Client: The target is a helix-turn-helix domain-containing protein from Burkholderiales, and its surface mixes greasy, polar and charged groups. How can a binder cover the first without stranding the others away from water?

Target: MKALSVKQVAEKLSLGQSTIYRMVANGEFPEPFVIYGNRKAWMEEDVDAWLAKKAGRPPAQQPPVSQFDTTQLCLA

Starting minibinder, 93 residues: SSLEELAQEILAEMRAEFEEEARERMGDAVSPEEVRQYFEEFAENVIDAVRDDPAKVPSERAARAFVREFKEAYLAYVVHQLRKKGLLPPPGG

Folding the sequences together gives this model.
């Protein structure tokens, strides 16, 4: 899980920082959250999901199996 | 560096225009201190952008256009954030 600054988002997408701000202003990009003080950030996973949707791809996800060895705990 | 110094000069010249536009767009939703903080964030981001891609600003004319374009995008973003908080009315109404 990684938080990206506007600079890092711009680098990741090969866009200008001003373009990122404009897209947020137009409702065309995920909203940032406050990470510290007045500084905003985006979760990388949200940026990746947006990019996948923009490219016409399904969201990357799915499902690892949970595989720990459950004792039968229940017991009862 | 001379490019960062040029950007700082342009930002200093633009401060009054930025603050006037912020007041016009945001009105009573922001205090003078908040406008100053917005300008400082905008300026920091401009300097970071110039540092990251110096080739984008090959001349003073290009640098001025870059800073002005960045200002428009940043102010639109701040207005958007204030509208989300209910501190400004939606556009057109």
């Amino acid at each position: 899980m990684k938080a990206l600054s506007v600079k890092q988002v711009a680098e990741k997408l090969s866009l200008g920082q001003s373009t990122i701000y404009r897209m947020v202003a137009n409702g065309e990009f995920p909203e940032p959250f406050v990470i510290y003080g007045n500084r905003k950030a985006w979760m990388e996973e949200d940026v990746d999901a947006w990019l996948a949707k923009k490219a016409g791809r399904p969201p990357a996800q799915q499902p690892p199996v949970s595989q720990f060895d459950t004792t039968q705990l229940c017991l009862a | 560096s001379s490019l960062e110094e040029l950007a700082q000069e342009i930002l200093a010249e633009m401060r009054a225009e930025f603050e006037e536009e912020a007041r016009e767009r945001m009105g009573d939703a922001v205090s003078p201190e908040e406008v100053r903080q917005y300008f400082e964030e905008f300026a920091e981001n401009v300097i970071d952008a110039v540092r990251d891609d110096p080739a984008k600003v090959p001349s003073e004319r290009a640098a001025r256009a870059f800073v002005r374009e960045f200002k428009e995008a940043y102010l639109a973003y701040v207005v958007h954030q204030l509208r989300k908080k209910g501190l400004l009315p939606p556009p057109g109404g």

Consultant: It needs matching chemistry at each spot. Initially, the binder's third helix lies across the target's Tyr21, Val24 and Glu31, while its second reaches Lys7, Tyr21 and Asn38. All structures and outcomes here are computed, with no binding measurements behind them.

Client: Which way does affinity move with glutamine 37 to glutamate plus tyrosine 77 to phenylalanine?

Consultant: Upward, in the prediction. Glu37 keeps the hydrogen bond to the target's Asn38. Phe77 still rests on the target's Tyr21, Val24 and Pro32, and adds Lys40. This largely nonpolar patch may prefer a ring without a hydroxyl, though either replacement could be responsible. This mutant becomes the baseline.

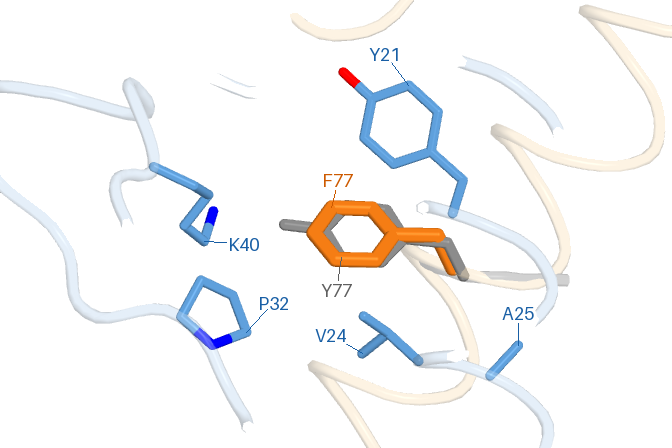
Tyrosine 77 to phenylalanine near Tyr21, Val24, Pro32 and Lys40, with the old side chain gray, the new one orange and target residues blue. Dashes in these pictures mark polar contacts in a single prediction; the discussion ignores those that don't recur across predictions.

Client: Would glutamate 41 to glycine with phenylalanine 77 to valine be a gain or a loss?

Consultant: A large predicted loss. The binder docks differently, with Val77 on the target's Phe33. Valine may be too short for the original patch, and glycine may loosen the second helix.

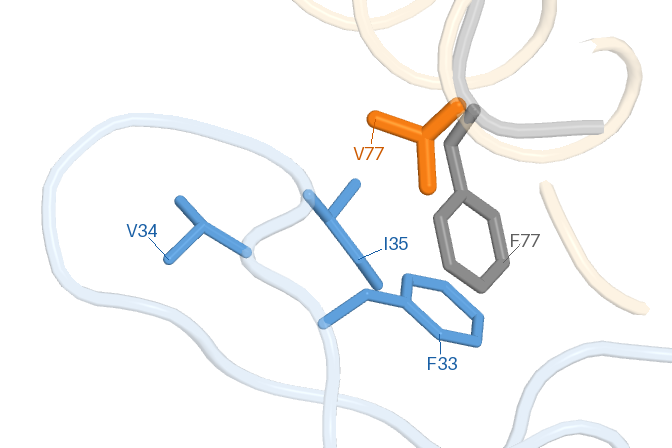
Phenylalanine 77 to valine near target Phe33, Val34 and Ile35, with the old binder laid onto the new pose.

Client: Does glutamate 37 to asparagine with phenylalanine 77 to leucine improve on the baseline?

Consultant: No, predicted binding declines sharply. Leu77 misses the target's Pro32, Asn37 holds Asn38 through a backbone hydrogen bond, and the binder's Gln81 releases Glu31. New salt bridges elsewhere do not compensate. Leucine may cover the patch less well than a flat ring.

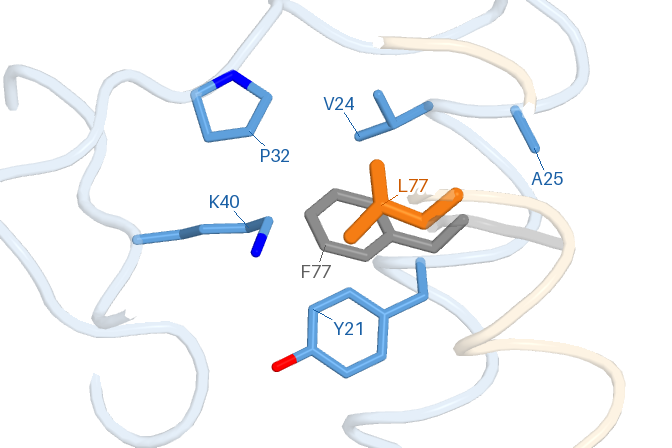
Phenylalanine 77 to leucine near target Tyr21, Val24, Pro32 and Lys40.

Client: What would you anticipate from alanine 49 to leucine with histidine 80 to leucine?

Consultant: A steep predicted decline, with no reliable placement of the binder. His80 hydrogen-bonds to the target's Glu31 and the backbone of Val24 and Ala25, which a leucine side chain cannot do. Leu49 also adds bulk near the target's Gln17.

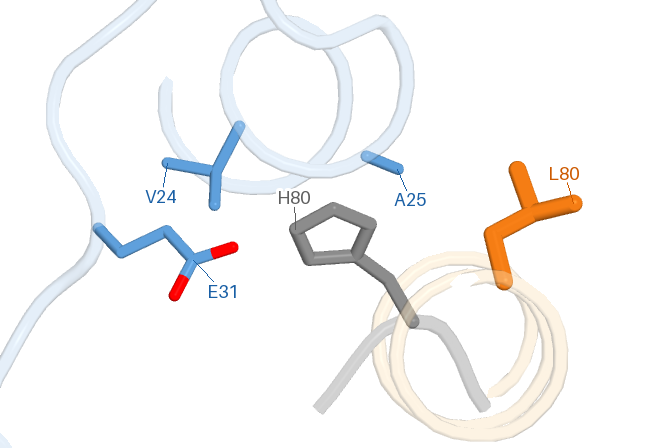
Histidine 80 to leucine near target Val24, Ala25 and Glu31.

Client: Characterise aspartate 48 to tryptophan with phenylalanine 77 to lysine.

Consultant: Severely impaired binding is predicted, and the docking is uncertain. Lys77 would bring a positive charge to a greasy patch beside the target's Lys40, while Trp48 removes an acid near its Lys7. Either could hurt.

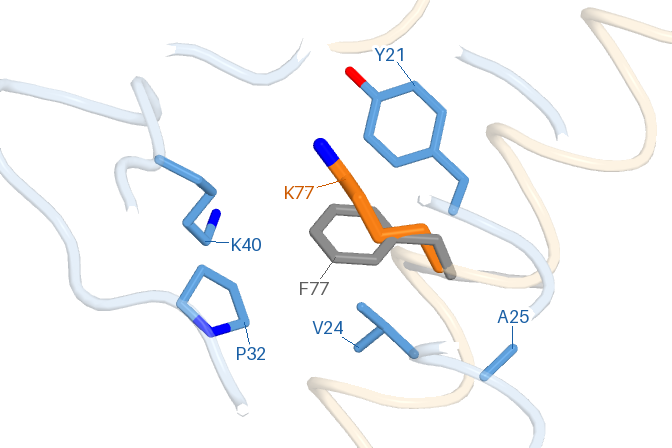
Phenylalanine 77 to lysine, laid onto the earlier pose near target Tyr21, Val24 and Lys40.

Client: Does tyrosine 38 to phenylalanine with phenylalanine 70 to valine tend to improve or spoil binding?

Consultant: It tends to spoil predicted binding. Phe70 lies against the target's Gln17, Ser18 and Tyr21, whereas Val70 makes no lasting contact, and the binder's Phe38 only grazes Asn38. The lost packing may matter when little replaces it.

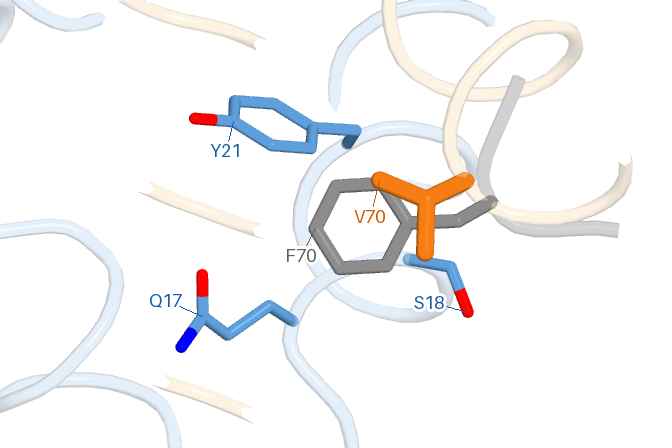
Phenylalanine 70 to valine near target Gln17, Ser18 and Tyr21.

Client: Where does affinity go with tyrosine 74 to phenylalanine and alanine 76 to valine?

Consultant: Far downward, the prediction says, leaving no dependable pose. The binder's Tyr74 rests on the target's Tyr21, and Ala76 skims Ala25. The hydroxyl may matter, or branched valine may fit the helix poorly; the contacts do not settle it.

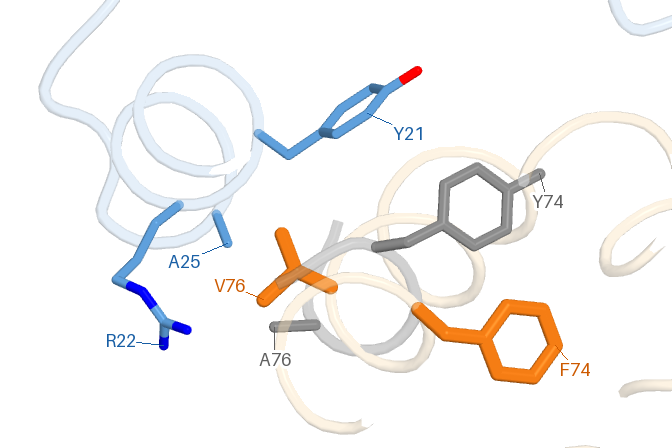
Tyrosine 74 to phenylalanine and alanine 76 to valine, laid onto the earlier pose near target Tyr21, Arg22 and Ala25.

Client: Is asparagine 45 to serine with lysine 84 to arginine a gain or a loss?

Consultant: A predicted gain. Ser45 keeps the hydrogen bond to the target's Tyr21 and adds Gln17. Where lysine simply leans on the target's Glu31, Arg84 also forms a salt bridge, and the binder's Glu41 pairs with Lys40. Better polar pairing is a plausible cause. Both replacements enter the baseline.

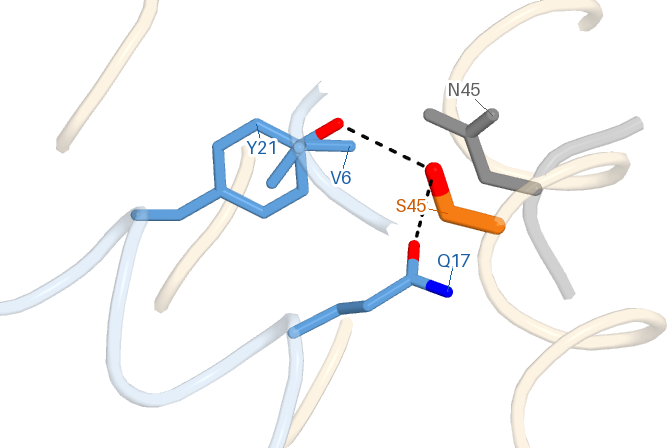
Asparagine 45 to serine near target Val6, Gln17 and Tyr21.

Client: Does alanine 49 to leucine with phenylalanine 70 to tryptophan bind better?

Consultant: No, predicted binding falls a long way. Trp70 keeps the target's Gln17 and Ser18 but loses Tyr21, as does the binder's Ser45. Leu49 finds no stable partner. Added bulk may disturb the fit at this polar end.

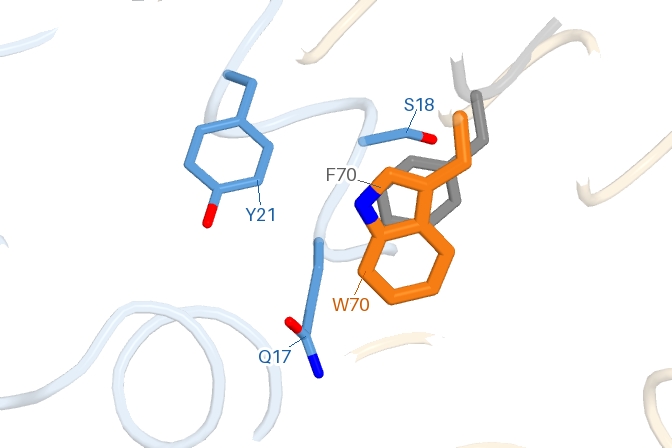
Phenylalanine 70 to tryptophan near target Gln17, Ser18 and Tyr21.

Client: What do you expect from lysine 56 to leucine with glutamate 69 to lysine?

Consultant: Essentially no predicted change, so the baseline stands. Position 56 sits in a binder loop without steady target contact, and Lys69 gives up only a glancing touch on the target's Arg22.

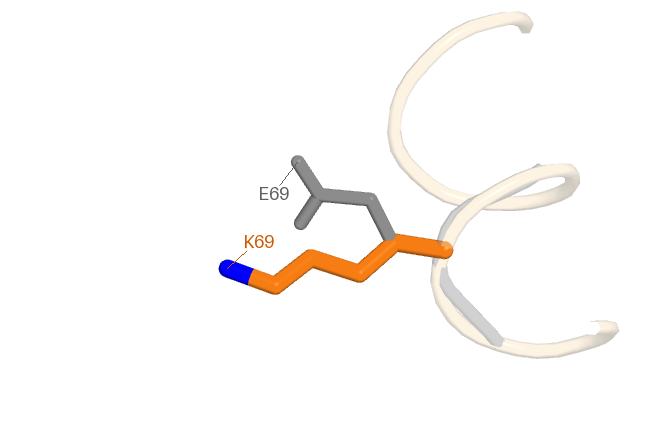
Glutamate 69 to lysine, with no target residue close enough to draw.

Client: How would you describe glutamate 41 to glutamine with phenylalanine 70 to tyrosine?

Consultant: Impaired binding, as modelled. Tyr70 keeps the ring's packing and adds a hydrogen bond to the target's Gln17, but neutral Gln41 loses the salt bridge with Lys40. That loss may outweigh the new bond.

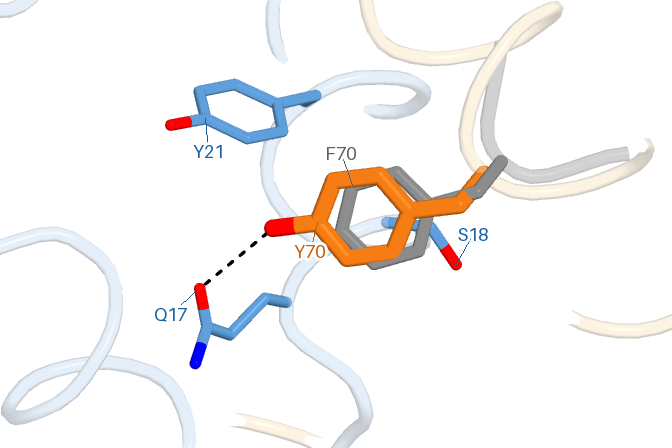
Phenylalanine 70 to tyrosine near target Gln17, Ser18 and Tyr21.

Client: Does alanine 73 to proline with tyrosine 74 to tryptophan help or harm?

Consultant: It greatly harms predicted binding. Both positions keep their partners, the target's Ser18 and Arg22 for 73 and Tyr21 for 74. However, the binder's Ser45 loses Tyr21 and Phe70 loses Ser18. Proline lacks the backbone hydrogen a helix needs, so distortion is plausible.

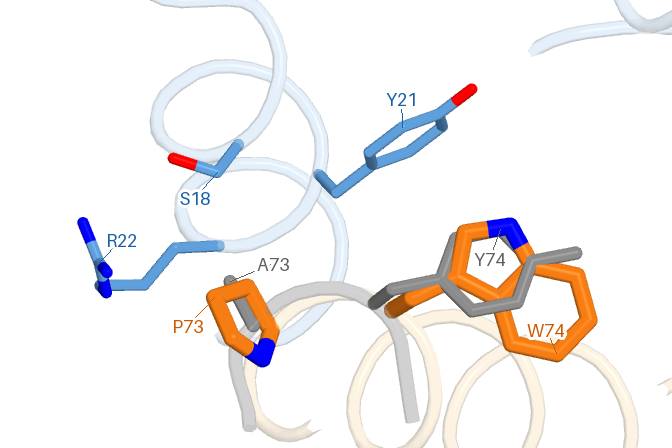
Alanine 73 to proline and tyrosine 74 to tryptophan near target Ser18, Tyr21 and Arg22.

Client: Which way does glutamate 34 to threonine with alanine 49 to aspartate move affinity?

Consultant: Upward, by prediction. Ala49 hardly reaches the target's Gln17, whereas Asp49 nestles against Gly16 and Gln17 and hydrogen-bonds to the backbone of Gln17 and Ser18. These begin a target helix, where free backbone NH groups welcome a carboxylate. That probably matters more than Thr34 brushing Asn38. The binder's Glu41 loses its salt bridge, but this mutant is the new baseline.

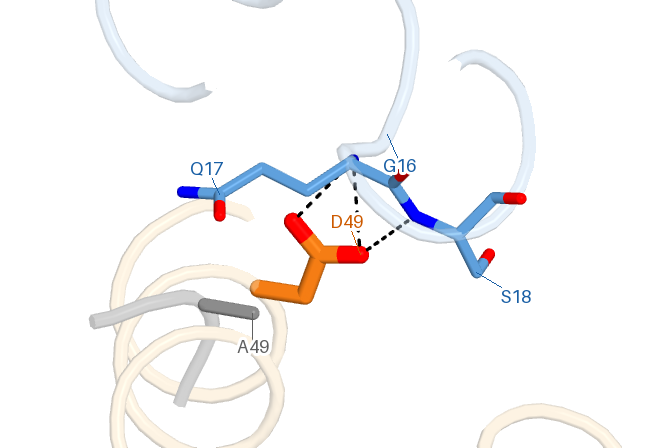
Alanine 49 to aspartate near target Gly16, Gln17 and Ser18.

Client: Gain or loss for aspartate 49 to serine with phenylalanine 77 to tryptophan?

Consultant: A heavy predicted loss. Trp77 keeps its patch and reaches the target's Trp42, but Ser49 gives up the backbone hydrogen bonds, and the binder's Ser45 and Asp48 lose contacts with Gln17. Losing the carboxylate is a likely cause, though tryptophan may contribute.

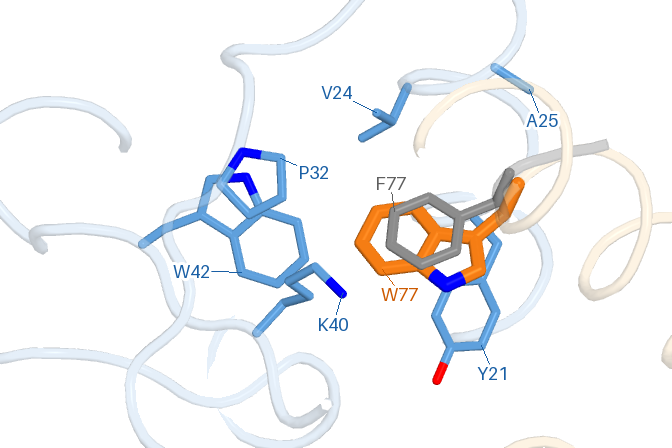
Phenylalanine 77 to tryptophan near target Tyr21, Val24, Pro32, Lys40 and Trp42.

Client: Is binding improved by phenylalanine 70 to alanine with histidine 80 to arginine?

Consultant: Yes, predicted binding improves. Arg80 keeps the hydrogen bond to the backbone of the target's Val24 and turns the one with Glu31 into a salt bridge. Ala70 sheds the ring's packing and the binder's Ser45 loses its hydrogen bonds, but Asp49 gains another to Ser18. The ring is dispensable in this setting, perhaps because these polar contacts compensate. Both replacements are carried forward.

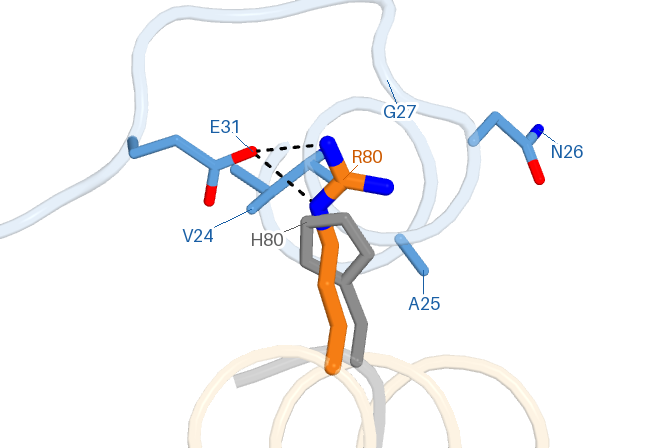
Histidine 80 to arginine near target Val24, Ala25 and Glu31.

Client: What should follow from glutamate 69 to arginine with alanine 73 to serine?

Consultant: Much the same predicted binding, so neither is kept. Arg69 loses a backbone hydrogen bond with the target's Arg22, while Ser73, still small, rests against Arg22 as alanine does.

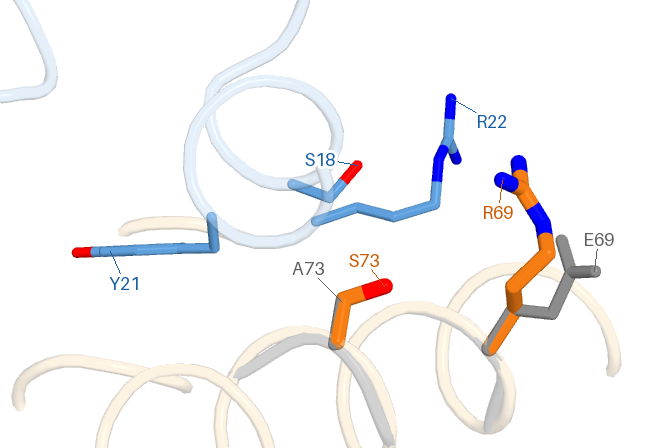
Glutamate 69 to arginine and alanine 73 to serine near target Ser18, Tyr21 and Arg22.

Client: Characterise glutamate 69 to glutamine with lysine 85 to leucine.

Consultant: Unchanged binding is predicted, and the baseline stays. Gln69 retains the backbone hydrogen bond with the target's Arg22, which needs no charge, and Leu85 loses only a faint touch on Val34.

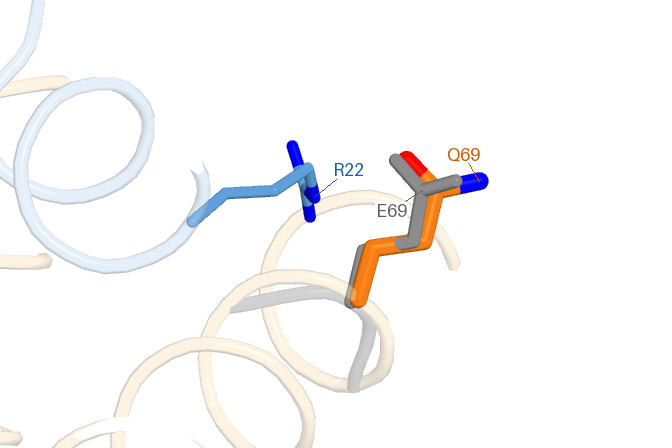
Glutamate 69 to glutamine near target Arg22.

Client: Does lysine 56 to arginine with alanine 76 to serine improve or spoil binding?

Consultant: It seems to do neither in the prediction, and is not adopted. Arg56 just reaches the target's Gly16, and Ser76 skims Ala25 like alanine. Both look peripheral.

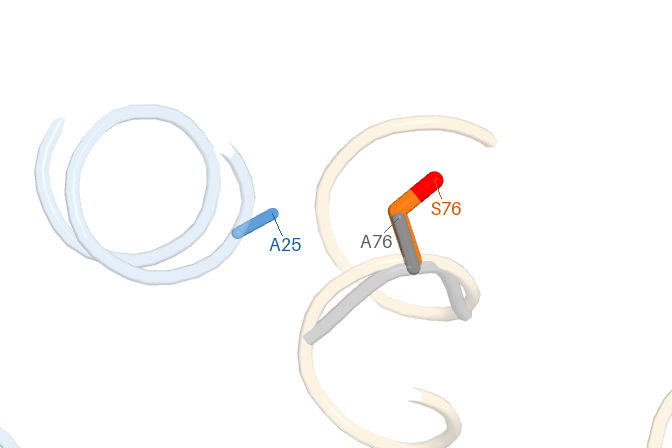
Alanine 76 to serine near target Ala25.

Client: And where does affinity go with aspartate 49 to alanine plus alanine 73 to glycine?

Consultant: Steeply downward in the model, with no trustworthy docking. Ala49 cannot reproduce aspartate's hydrogen bonds, and Gly73 removes the methyl facing the target's Arg22 and may weaken the helix. Earlier baselines dock with Ala49, so that replacement may not be the whole explanation.

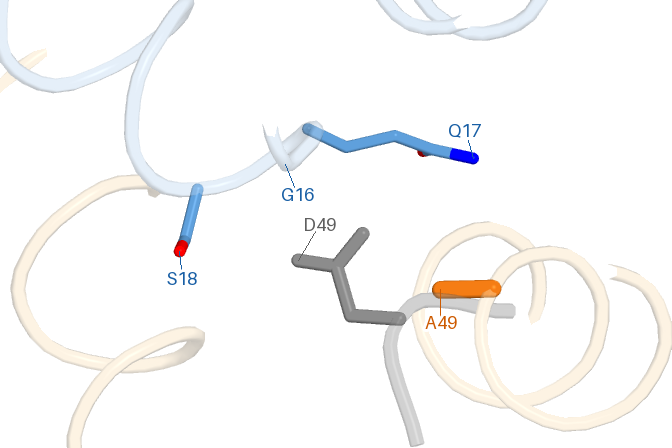
Aspartate 49 to alanine near target Gly16, Gln17 and Ser18.

Client: Which design is best overall?

Consultant: The baseline carrying Thr34, Glu37, Ser45, Asp49, Ala70, Phe77, Arg80 and Arg84. Its predicted binding is far better than the starting design's, with a confidently modelled interface.

Final sequence: SSLEELAQEILAEMRAEFEEEARERMGDAVSPETVREYFEEFAESVIDDVRDDPAKVPSERAARAFVREAKEAYLAFVVRQLRRKGLLPPPGG

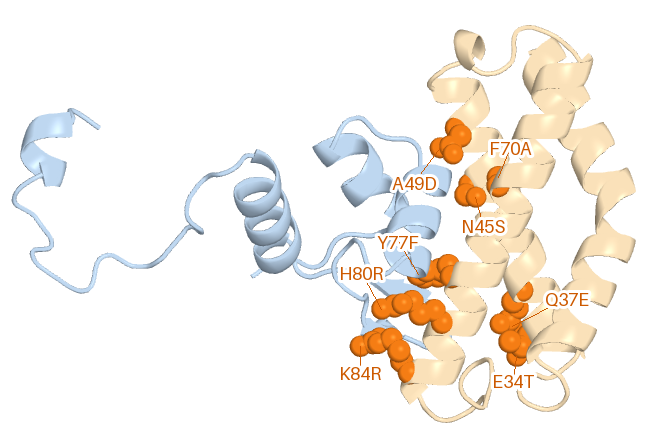
The final complex, with the target pale blue, the binder pale orange and side chains that differ from the start as orange spheres.

Client: So what does this target want?

Consultant: The predictions favor phenylalanine at binder position 77 on the target's Tyr21, Val24 and Pro32, with Tyr74 alongside. They favor aspartate at 49 against the backbone of the target's Gln17 and Ser18, and arginines at 80 and 84 pairing with its Glu31. The binder's Glu37, Ser45, Asp48 and Gln81 add polar support. Small residues suit 70, 73 and 76, while 56, 69 and 85 appear tolerant.

Replacements come in pairs, so individual blame is uncertain. Still, the predictions argue against aliphatic or charged residues at 77, leucine at 49 or 80, giving up Asp49, altering Tyr74, and putting proline or glycine into the contacting helices.